# Fitting a minibinder to a Streptomyces helix-turn-helix protein

How does one small protein satisfy a surface that mixes clustered charges, nonpolar side chains and an exposed strand? Charged groups need partners when they leave water, while nonpolar ones need a close fit. That is the problem posed by our target, a helix-turn-helix domain-containing protein from Streptomyces.

Here is the target: MAQTEPDTPTQTIAKRVREIRKVRGLSAERLAERLAEHGIKWDRYTVTKLENGKRQNVTVSEWLALGTVLNVAPVHLLVPIDDDDADYQVTAKKTAKASDVRSWVRGQTSLGNGPHREFTAQAPDGEWVSFDTTTPEGQRAAVEWAKRSGLGTVTEGNPRGEHR

And here is our 83-residue starting binder: GKKELKKYAKKYLKVMKRRYKKYLKREKSPLVKQIIRKLYKIAIKVVKKHPELVDLAKDQMDLIFNKHLNIDLKILEKLMKAQ

Modelled complex:
């Protein structure tokens, strides 16, 4: 049993901003300067308050500007990416595993119990393909897609390299 | 810096490998396993050659760990061009 509270959106953004900023070689001051170019009035102190967990919230505009400046997908600031099983506080009443939340934010699976197809049908055509590989139909569709997509040969008659 | 990028990429190569092994263990179709292996090999080759693309590679691998094989077509295109 976990003895810690679930990760919140703001806590996750704080941790990820710190990690990515360091990877990009940006000082807190430089990050604040880049954010100012995008209309976010932060100084070095504001950045450090966020990273130290002293901010209660991040606005949508701040979240998107951080993704822009750091060149990182907003969902990868919002939801943990290093532990698929981390408990994440989606709302005051809803906790879910980080991996499920990332898929949900992308529009690929719901967090509810409804049919997958009904949820994914809301997405615009052509952004991604999805195959239900638990069915023979889905398996065949995935294989045919792979052949057309330049992934190389999928061997239909000898899938594991087993002798015939 | 460059040192920090390599450390970051190494961390997330481990995350991708754990996810890859989990998905292969669950997948029953040998042909779908071949597709997953091909996607993983592309992701690893790209990250080793271009560690700055580790987040993009991780995004594509992230999609295949659920019950459905999901492919972001723009991500895949970018990874294939970079390999």
């Amino acid at each position: 049993m976990a003895q810690t509270e679930p990760d919140t959106p703001t806590q996750t953004i704080a941790k990820r901003v710190r990690e990515i900023r360091k990877v990009r070689g940006l000082s807190a001051e430089r990050l604040a300067e880049r954010l100012a170019e995008h209309g976010i009035k932060w100084d070095r102190y504001t950045v450090t308050k966020l990273e130290n967990g002293k901010r209660q919230n991040v606005t949508v505009s701040e979240w998107l500007a951080l993704g822009t400046v750091l060149n990182v997908a907003p969902v990868h600031l919002l939801v943990p990416i290093d532990d698929d099983d981390a408990d994440y506080q989606v709302t005051a009443k809803k906790t879910a595993k980080a991996s499920d939340v990332r898929s949900w934010v992308r529009g690929q699976t719901s967090l509810g119990n409804g049919p997958h197809r009904e949820f994914t049908a809301q997405a615009p055509d052509g952004e991604w393909v999805s195959f239900d590989t638990t069915t023979p139909e889905g398996q065949r569709a995935a294989v045919e897609w792979a052949k057309r997509s330049g992934l190389g040969t999928v061997t239909e008659g000898n899938p594991r390299g087993e002798h015939r | 810096g460059k040192k920090e990028l390599k450390k970051y990429a190494k961390k997330y190569l481990k995350v991708m490998k754990r996810r890859y092994k989990k998905y292969l263990k669950r997948e029953k179709s040998p042909l779908v396993k071949q597709i997953i292996r091909k996607l993983y090999k592309i992701a690893i080759k790209v990250v080793k050659k271009h560690p700055e693309l580790v987040d993009l590679a991780k995004d594509q691998m992230d999609l295949i760990f659920n019950k459905h094989l999901n492919i972001d077509l723009k991500i895949l295109e970018k990874l294939m061009k970079a390999q």

Every structure and every change in binding we discuss is computed, not measured. Each variant is made from the best design so far and compared with it.

## Y8V/V32Q

Binder Y8, in helix 1, hydrogen-bonds to target R16 and lies against E19, I20 and V23. Binder V32, in helix 2, touches target T133 and Q139.

In the Y8V/V32Q variant, predicted binding is weaker. Glutamine keeps the contacts of position 32, but valine reaches only target E19, so losing the tyrosine is a plausible cause.

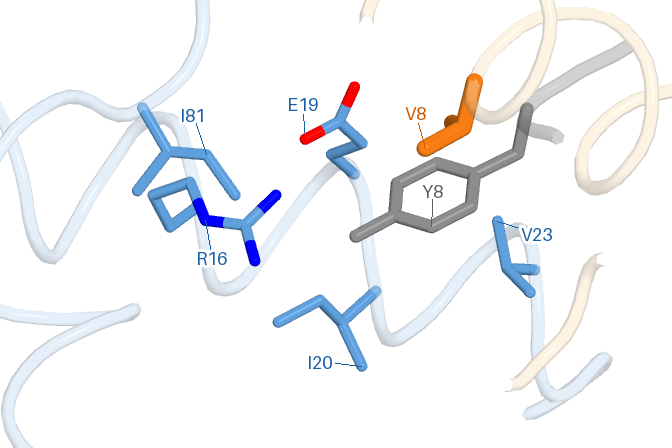
Y8V beside target R16, E19, I20 and V23, with the old side chain gray, the new one orange and target residues blue. These views use one predicted model apiece and draw its polar contacts as dashes; the discussion ignores those that don't recur across predictions.

## I35F/N66R

Binder I35, in helix 2, nestles among target A142, V143, A146 and V154. Binder loop residue N66 grazes target S103 and T109.

When I35F/N66R is introduced, predicted binding declines. No reliable placement emerges, so we can only suspect that the ring is too bulky.

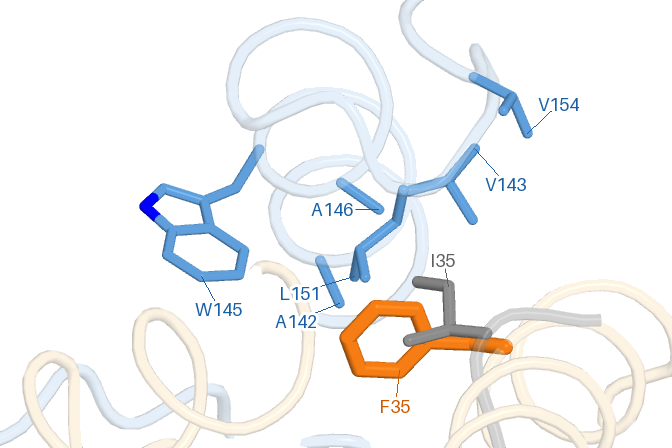
I35F among target A142, V143, A146 and V154.

## K38Q/D59Q/L73Y

Binder K38 touches target L151 and V154 and hydrogen-bonds to the T153 backbone. Binder D59 bonds with target H76 and R106, while binder L73 rests on target V129 and W145.

This variant's modelled engagement likely fades. The replacements lose target T153, V154, R106 and W145, so both charge pairing and nonpolar packing may suffer.

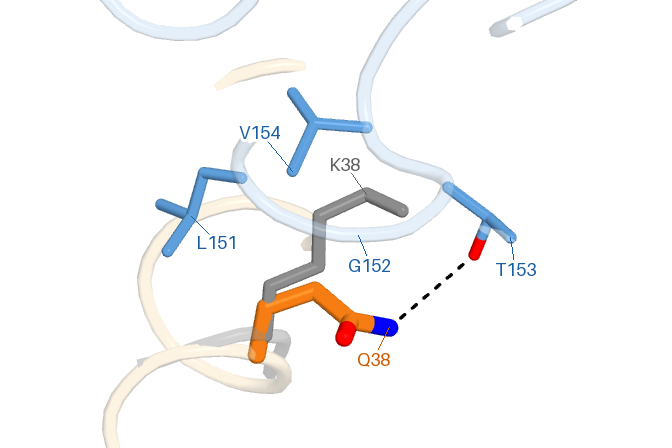
K38Q beside target L151, T153 and V154.

## H68K/I71V

In the binder's second strand, H68 touches target H116, F131 and D132. Binder I71 pairs its backbone with target V129 and touches W145.

In the prediction, H68K/I71V appears to compromise binding. Valine keeps its partners, whereas lysine makes only a hydrogen bond to target H116. The lost histidine packing may be responsible.

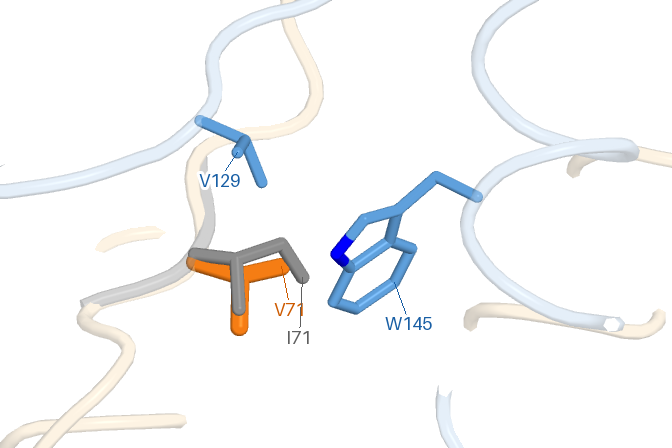
I71V beside target V129 and W145.

## K38N/L69M

We return to binder K38, on the target's L151 to V154 loop, and add binder L69, which meets target F131 through both backbone and side chain.

K38N/L69M makes the predicted interaction neither stronger nor weaker. Asparagine bonds to the target L151 backbone, and methionine preserves the strand pairing while shifting onto target T133. Gains and losses elsewhere may cancel, and we keep the starting design.

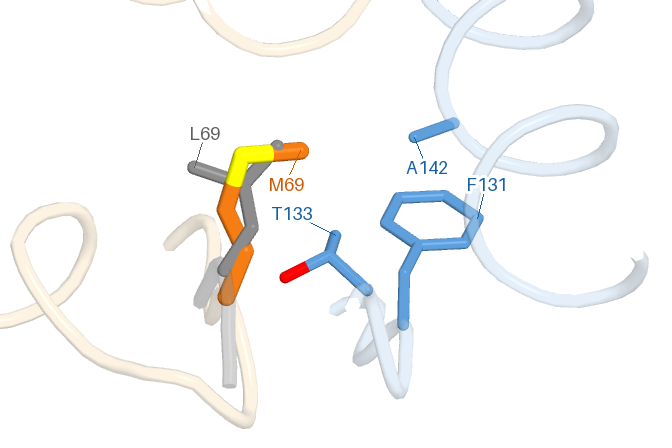
L69M near target F131, T133 and A142.

## G1T/I71V

Binder G1 only brushes target K22, V23 and G25, while binder I71 again meets target V129 and W145.

G1T/I71V seems neutral for computed binding and is not kept. Threonine stays peripheral, and valine retains its contacts. That points toward H68K as the liability in the earlier pair.

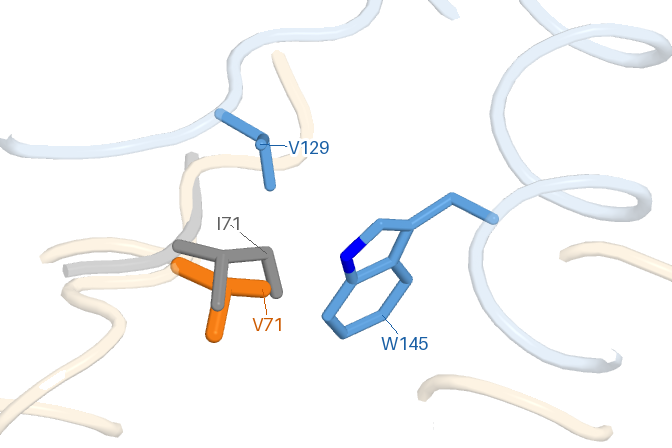
I71V against target V129 and W145.

## K58P/L76F

Binder K58, in helix 3, touches target I81 and sits near R102, another positive charge. Binder L76, in helix 4, leans on target W145.

In the K58P/L76F variant, predicted binding is far stronger, and we carry both forward. Proline still touches target I81, and phenylalanine extends from target W145 to S149 and L151. Reduced repulsion and broader packing could each contribute.

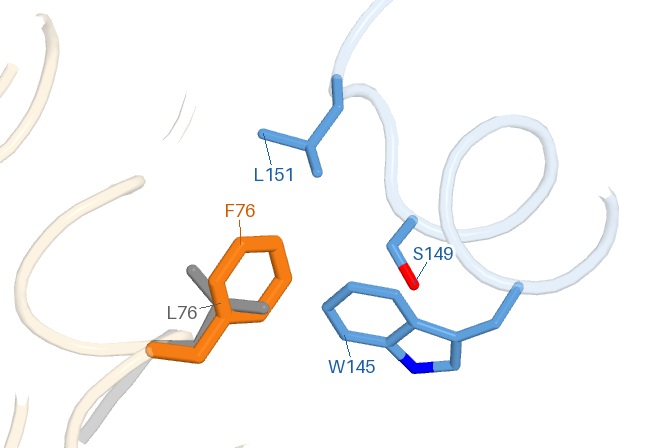
L76F beside target W145, S149 and L151.

## D59S/D62T

Binder D59 hydrogen-bonds to target H76 and forms a salt bridge with R106. Binder D62, in the first strand, bridges to target R102 and R106, though close to acidic D84.

When D59S/D62T is introduced, predicted binding declines sharply, leaving no dependable pose. Removing both acids probably leaves the target's arginines poorly compensated.

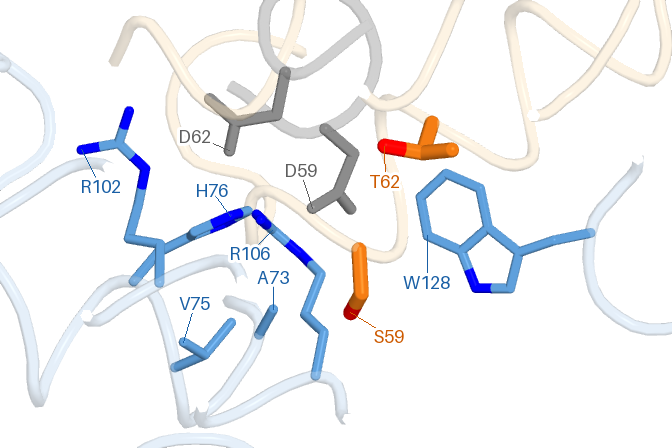
D59S/D62T laid onto the earlier design's pose, near target H76, R102 and R106.

## V15A/R19L/D72E

In binder helix 1, V15 touches target D82, and binder R19 bonds to the target's I81 backbone and D84, despite nearby R102. Binder D72 skims target E127 and W128.

This variant's modelled engagement likely fades a great deal. Its placement is uncertain, but leucine cannot replace arginine's salt bridge, and alanine offers less packing surface.

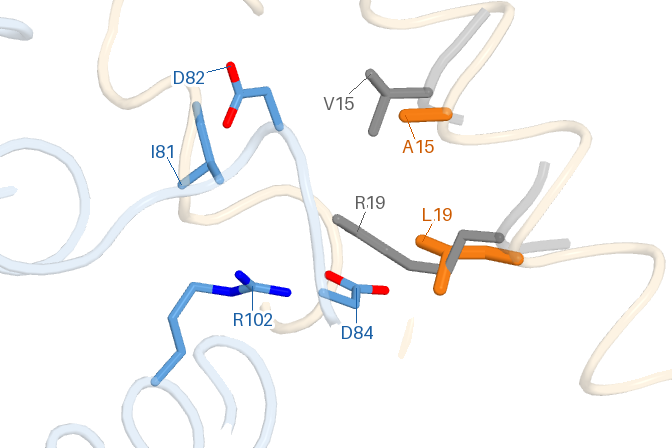
R19L and V15A overlaid on the earlier design's pose, near target I81, D82 and D84.

## Y8K/K22N/D55L

Binder Y8 lies along the target helix from R16 to V23. Binder K22 and D55 form salt bridges with target D85 and R24, respectively.

In the prediction, Y8K/K22N/D55L appears to compromise binding severely. Lysine pairs with target E19, asparagine finds no lasting partner, and leucine's backbone bonds to target R16. These gains apparently cannot repay the lost ring and salt bridges.

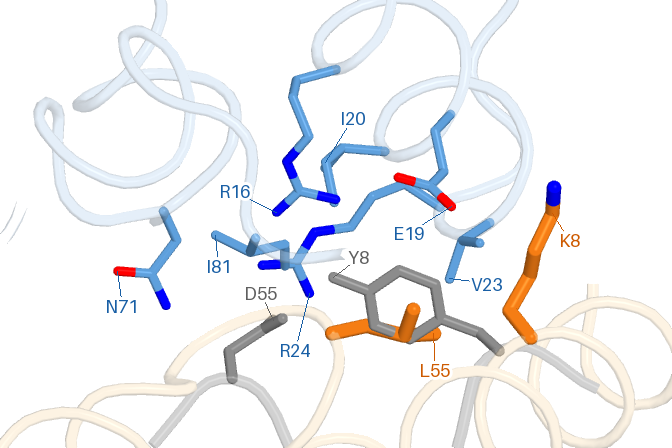
D55L and Y8K near target R16, E19, I20, V23 and R24.

## E4R/K11L/I42V

Binder E4 touches target K22, binder K11 bridges to target E19 and D82, and binder I42 hardly reaches target L151.

E4R/K11L/I42V makes the predicted interaction far weaker, with no trustworthy geometry to inspect. Plausibly, leucine abandons the target's acids while arginine brings positive charge toward a target lysine.

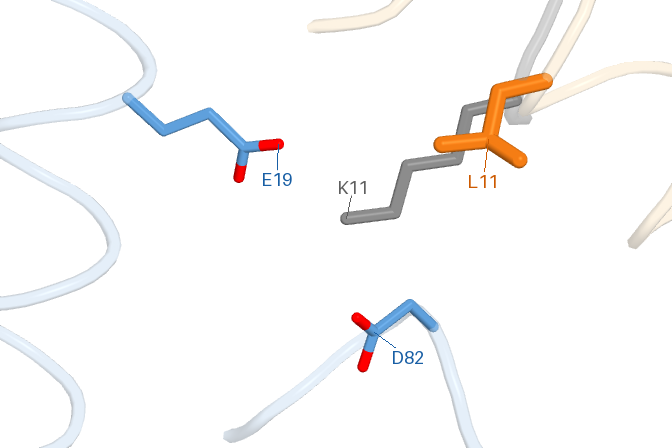
K11L superimposed on the earlier design's pose, beside target E19 and D82.

## D55F/F65P/K67G

Binder D55, in helix 3, pairs with target R24, and binder loop residue F65 touches target Q108 and T109. Binder K67 makes backbone bonds to target T133 and touches T134.

D55F/F65P/K67G seems to help computed binding, so all three stay. The new phenylalanine covers target I20, R24 and V72, proline grazes D100, and glycine keeps the bonds to T133. Nonpolar burial may outweigh the lost salt bridge, though a reshaped loop could also matter.

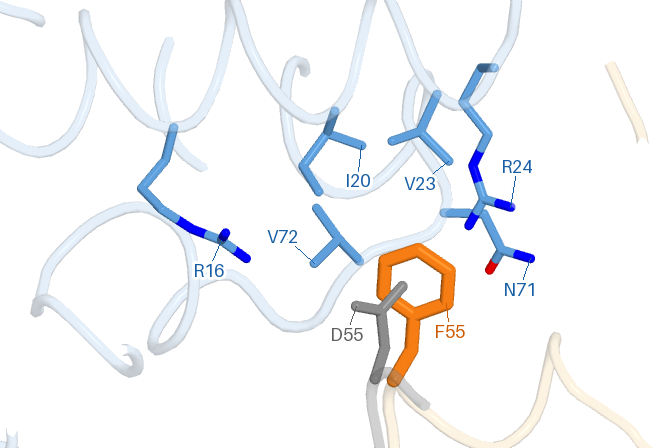
D55F among target I20, R24 and V72.

## S29E/F76M

Binder loop residue S29 touches target Q139, and binder F76 spans target W145, S149 and L151.

In the S29E/F76M variant, predicted binding is much weaker. Glutamate still meets target Q139, but methionine reaches only W145. Losing the ring's breadth is a likely factor, alongside polar contacts lost elsewhere.

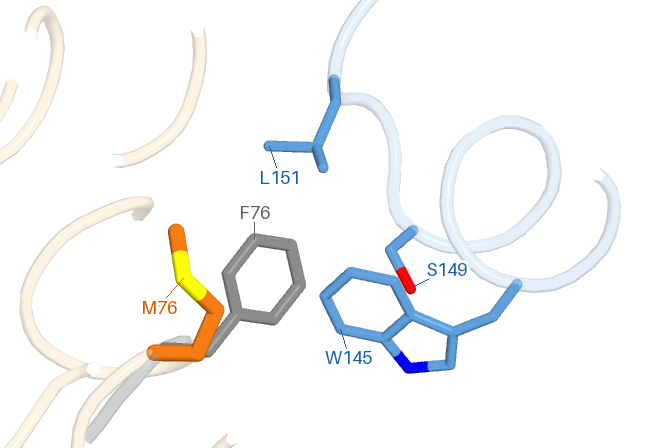
F76M beside target W145, S149 and L151.

## R19Y/K38N/L39Y

Binder R19 bonds to target I81 and D84. Binder K38 holds target L151, T153 and V154, and its neighbour L39 also touches target L151.

When R19Y/K38N/L39Y is introduced, predicted binding declines. Binder Y19 hydrogen-bonds to target D84 without a charge pair, and the other replacements contact only target L151. Since K38N appeared in a neutral variant, suspicion falls more on the tyrosines.

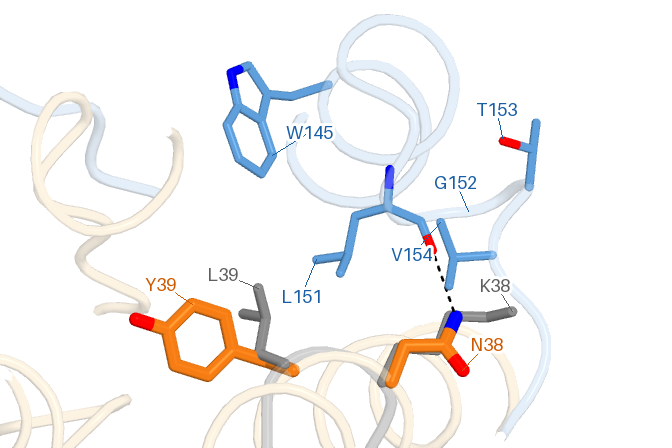
K38N and L39Y near target L151, T153 and V154.

## H50N/D62T

Binder loop residue H50 has no persistent target partner. Binder D62 now hydrogen-bonds to target S103, having lost its earlier salt bridges.

This variant's modelled engagement likely intensifies, and we keep both replacements. Asparagine has no lasting contact either, and threonine only brushes target S103, R106 and Q108, so the contacts don't explain the gain. Compared with D59S/D62T, threonine may be tolerated because binder D59 remains, or because its surroundings have changed.

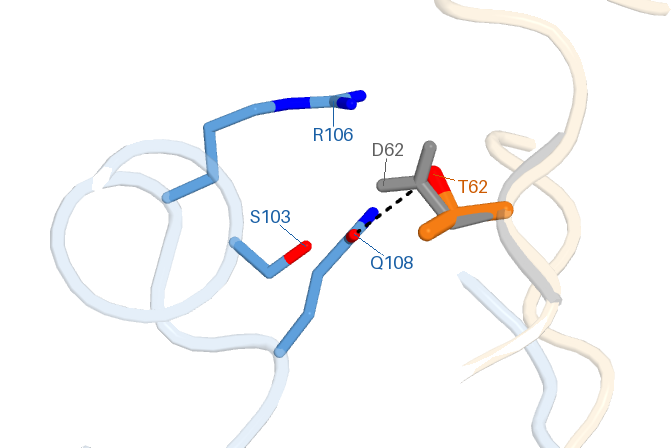
D62T near target S103, R106 and Q108.

## K38L/D72E

Binder K38 bonds to the target L151 backbone and touches V154. Binder D72 now forms a salt bridge with target R106.

In the prediction, K38L/D72E appears to be neutral, and it is not kept. Leucine touches only target L151, while glutamate retains R106 and adds a hydrogen bond to Q108, perhaps offsetting the loss.

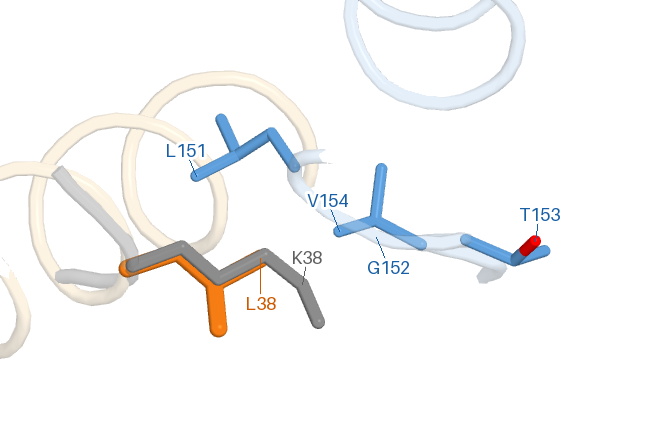
K38L beside target L151, T153 and V154.

## K58P/L76F/D55F/F65P/K67G/H50N/D62T together

The best design overall carries these seven replacements: GKKELKKYAKKYLKVMKRRYKKYLKREKSPLVKQIIRKLYKIAIKVVKKNPELVFLAPDQMTLIPNGHLNIDLKIFEKLMKAQ

Its predicted binding is far better than the starting design's, and its interface is modelled with confidence.

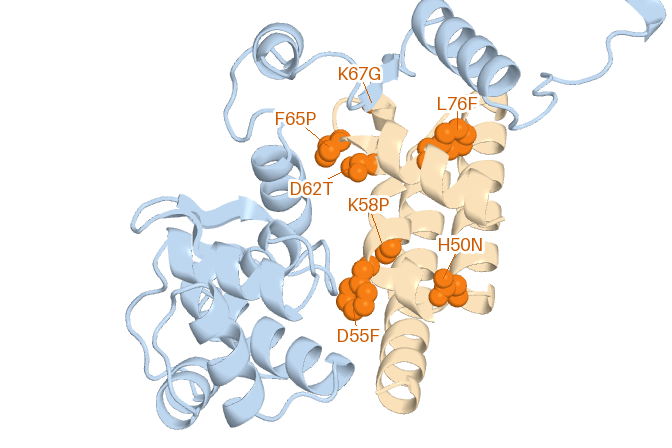
The whole final complex, with the target pale blue, the binder pale orange and side chains that differ from the start as orange spheres.

So what does this target want? Because replacements came in groups, individual preferences are inferences. The predictions favor aromatic binder residues at position 8, along target R16 to V23, at 55, over target I20, R24 and V72, and at 76, against target W145 and L151. At binder position 35, they favor keeping isoleucine.

They also favor matched charges, with binder K11, R19 and K22 facing target E19, D84 and D85, and binder D59 facing target R106. Binder positions 67, 69 and 71 supply backbone pairing and accept some side-chain change, while H68 seems worth retaining.

Avoid stripping those charge pairs, crowding position 35, giving up the aromatic rings or putting a positive charge at position 58, beside target R102.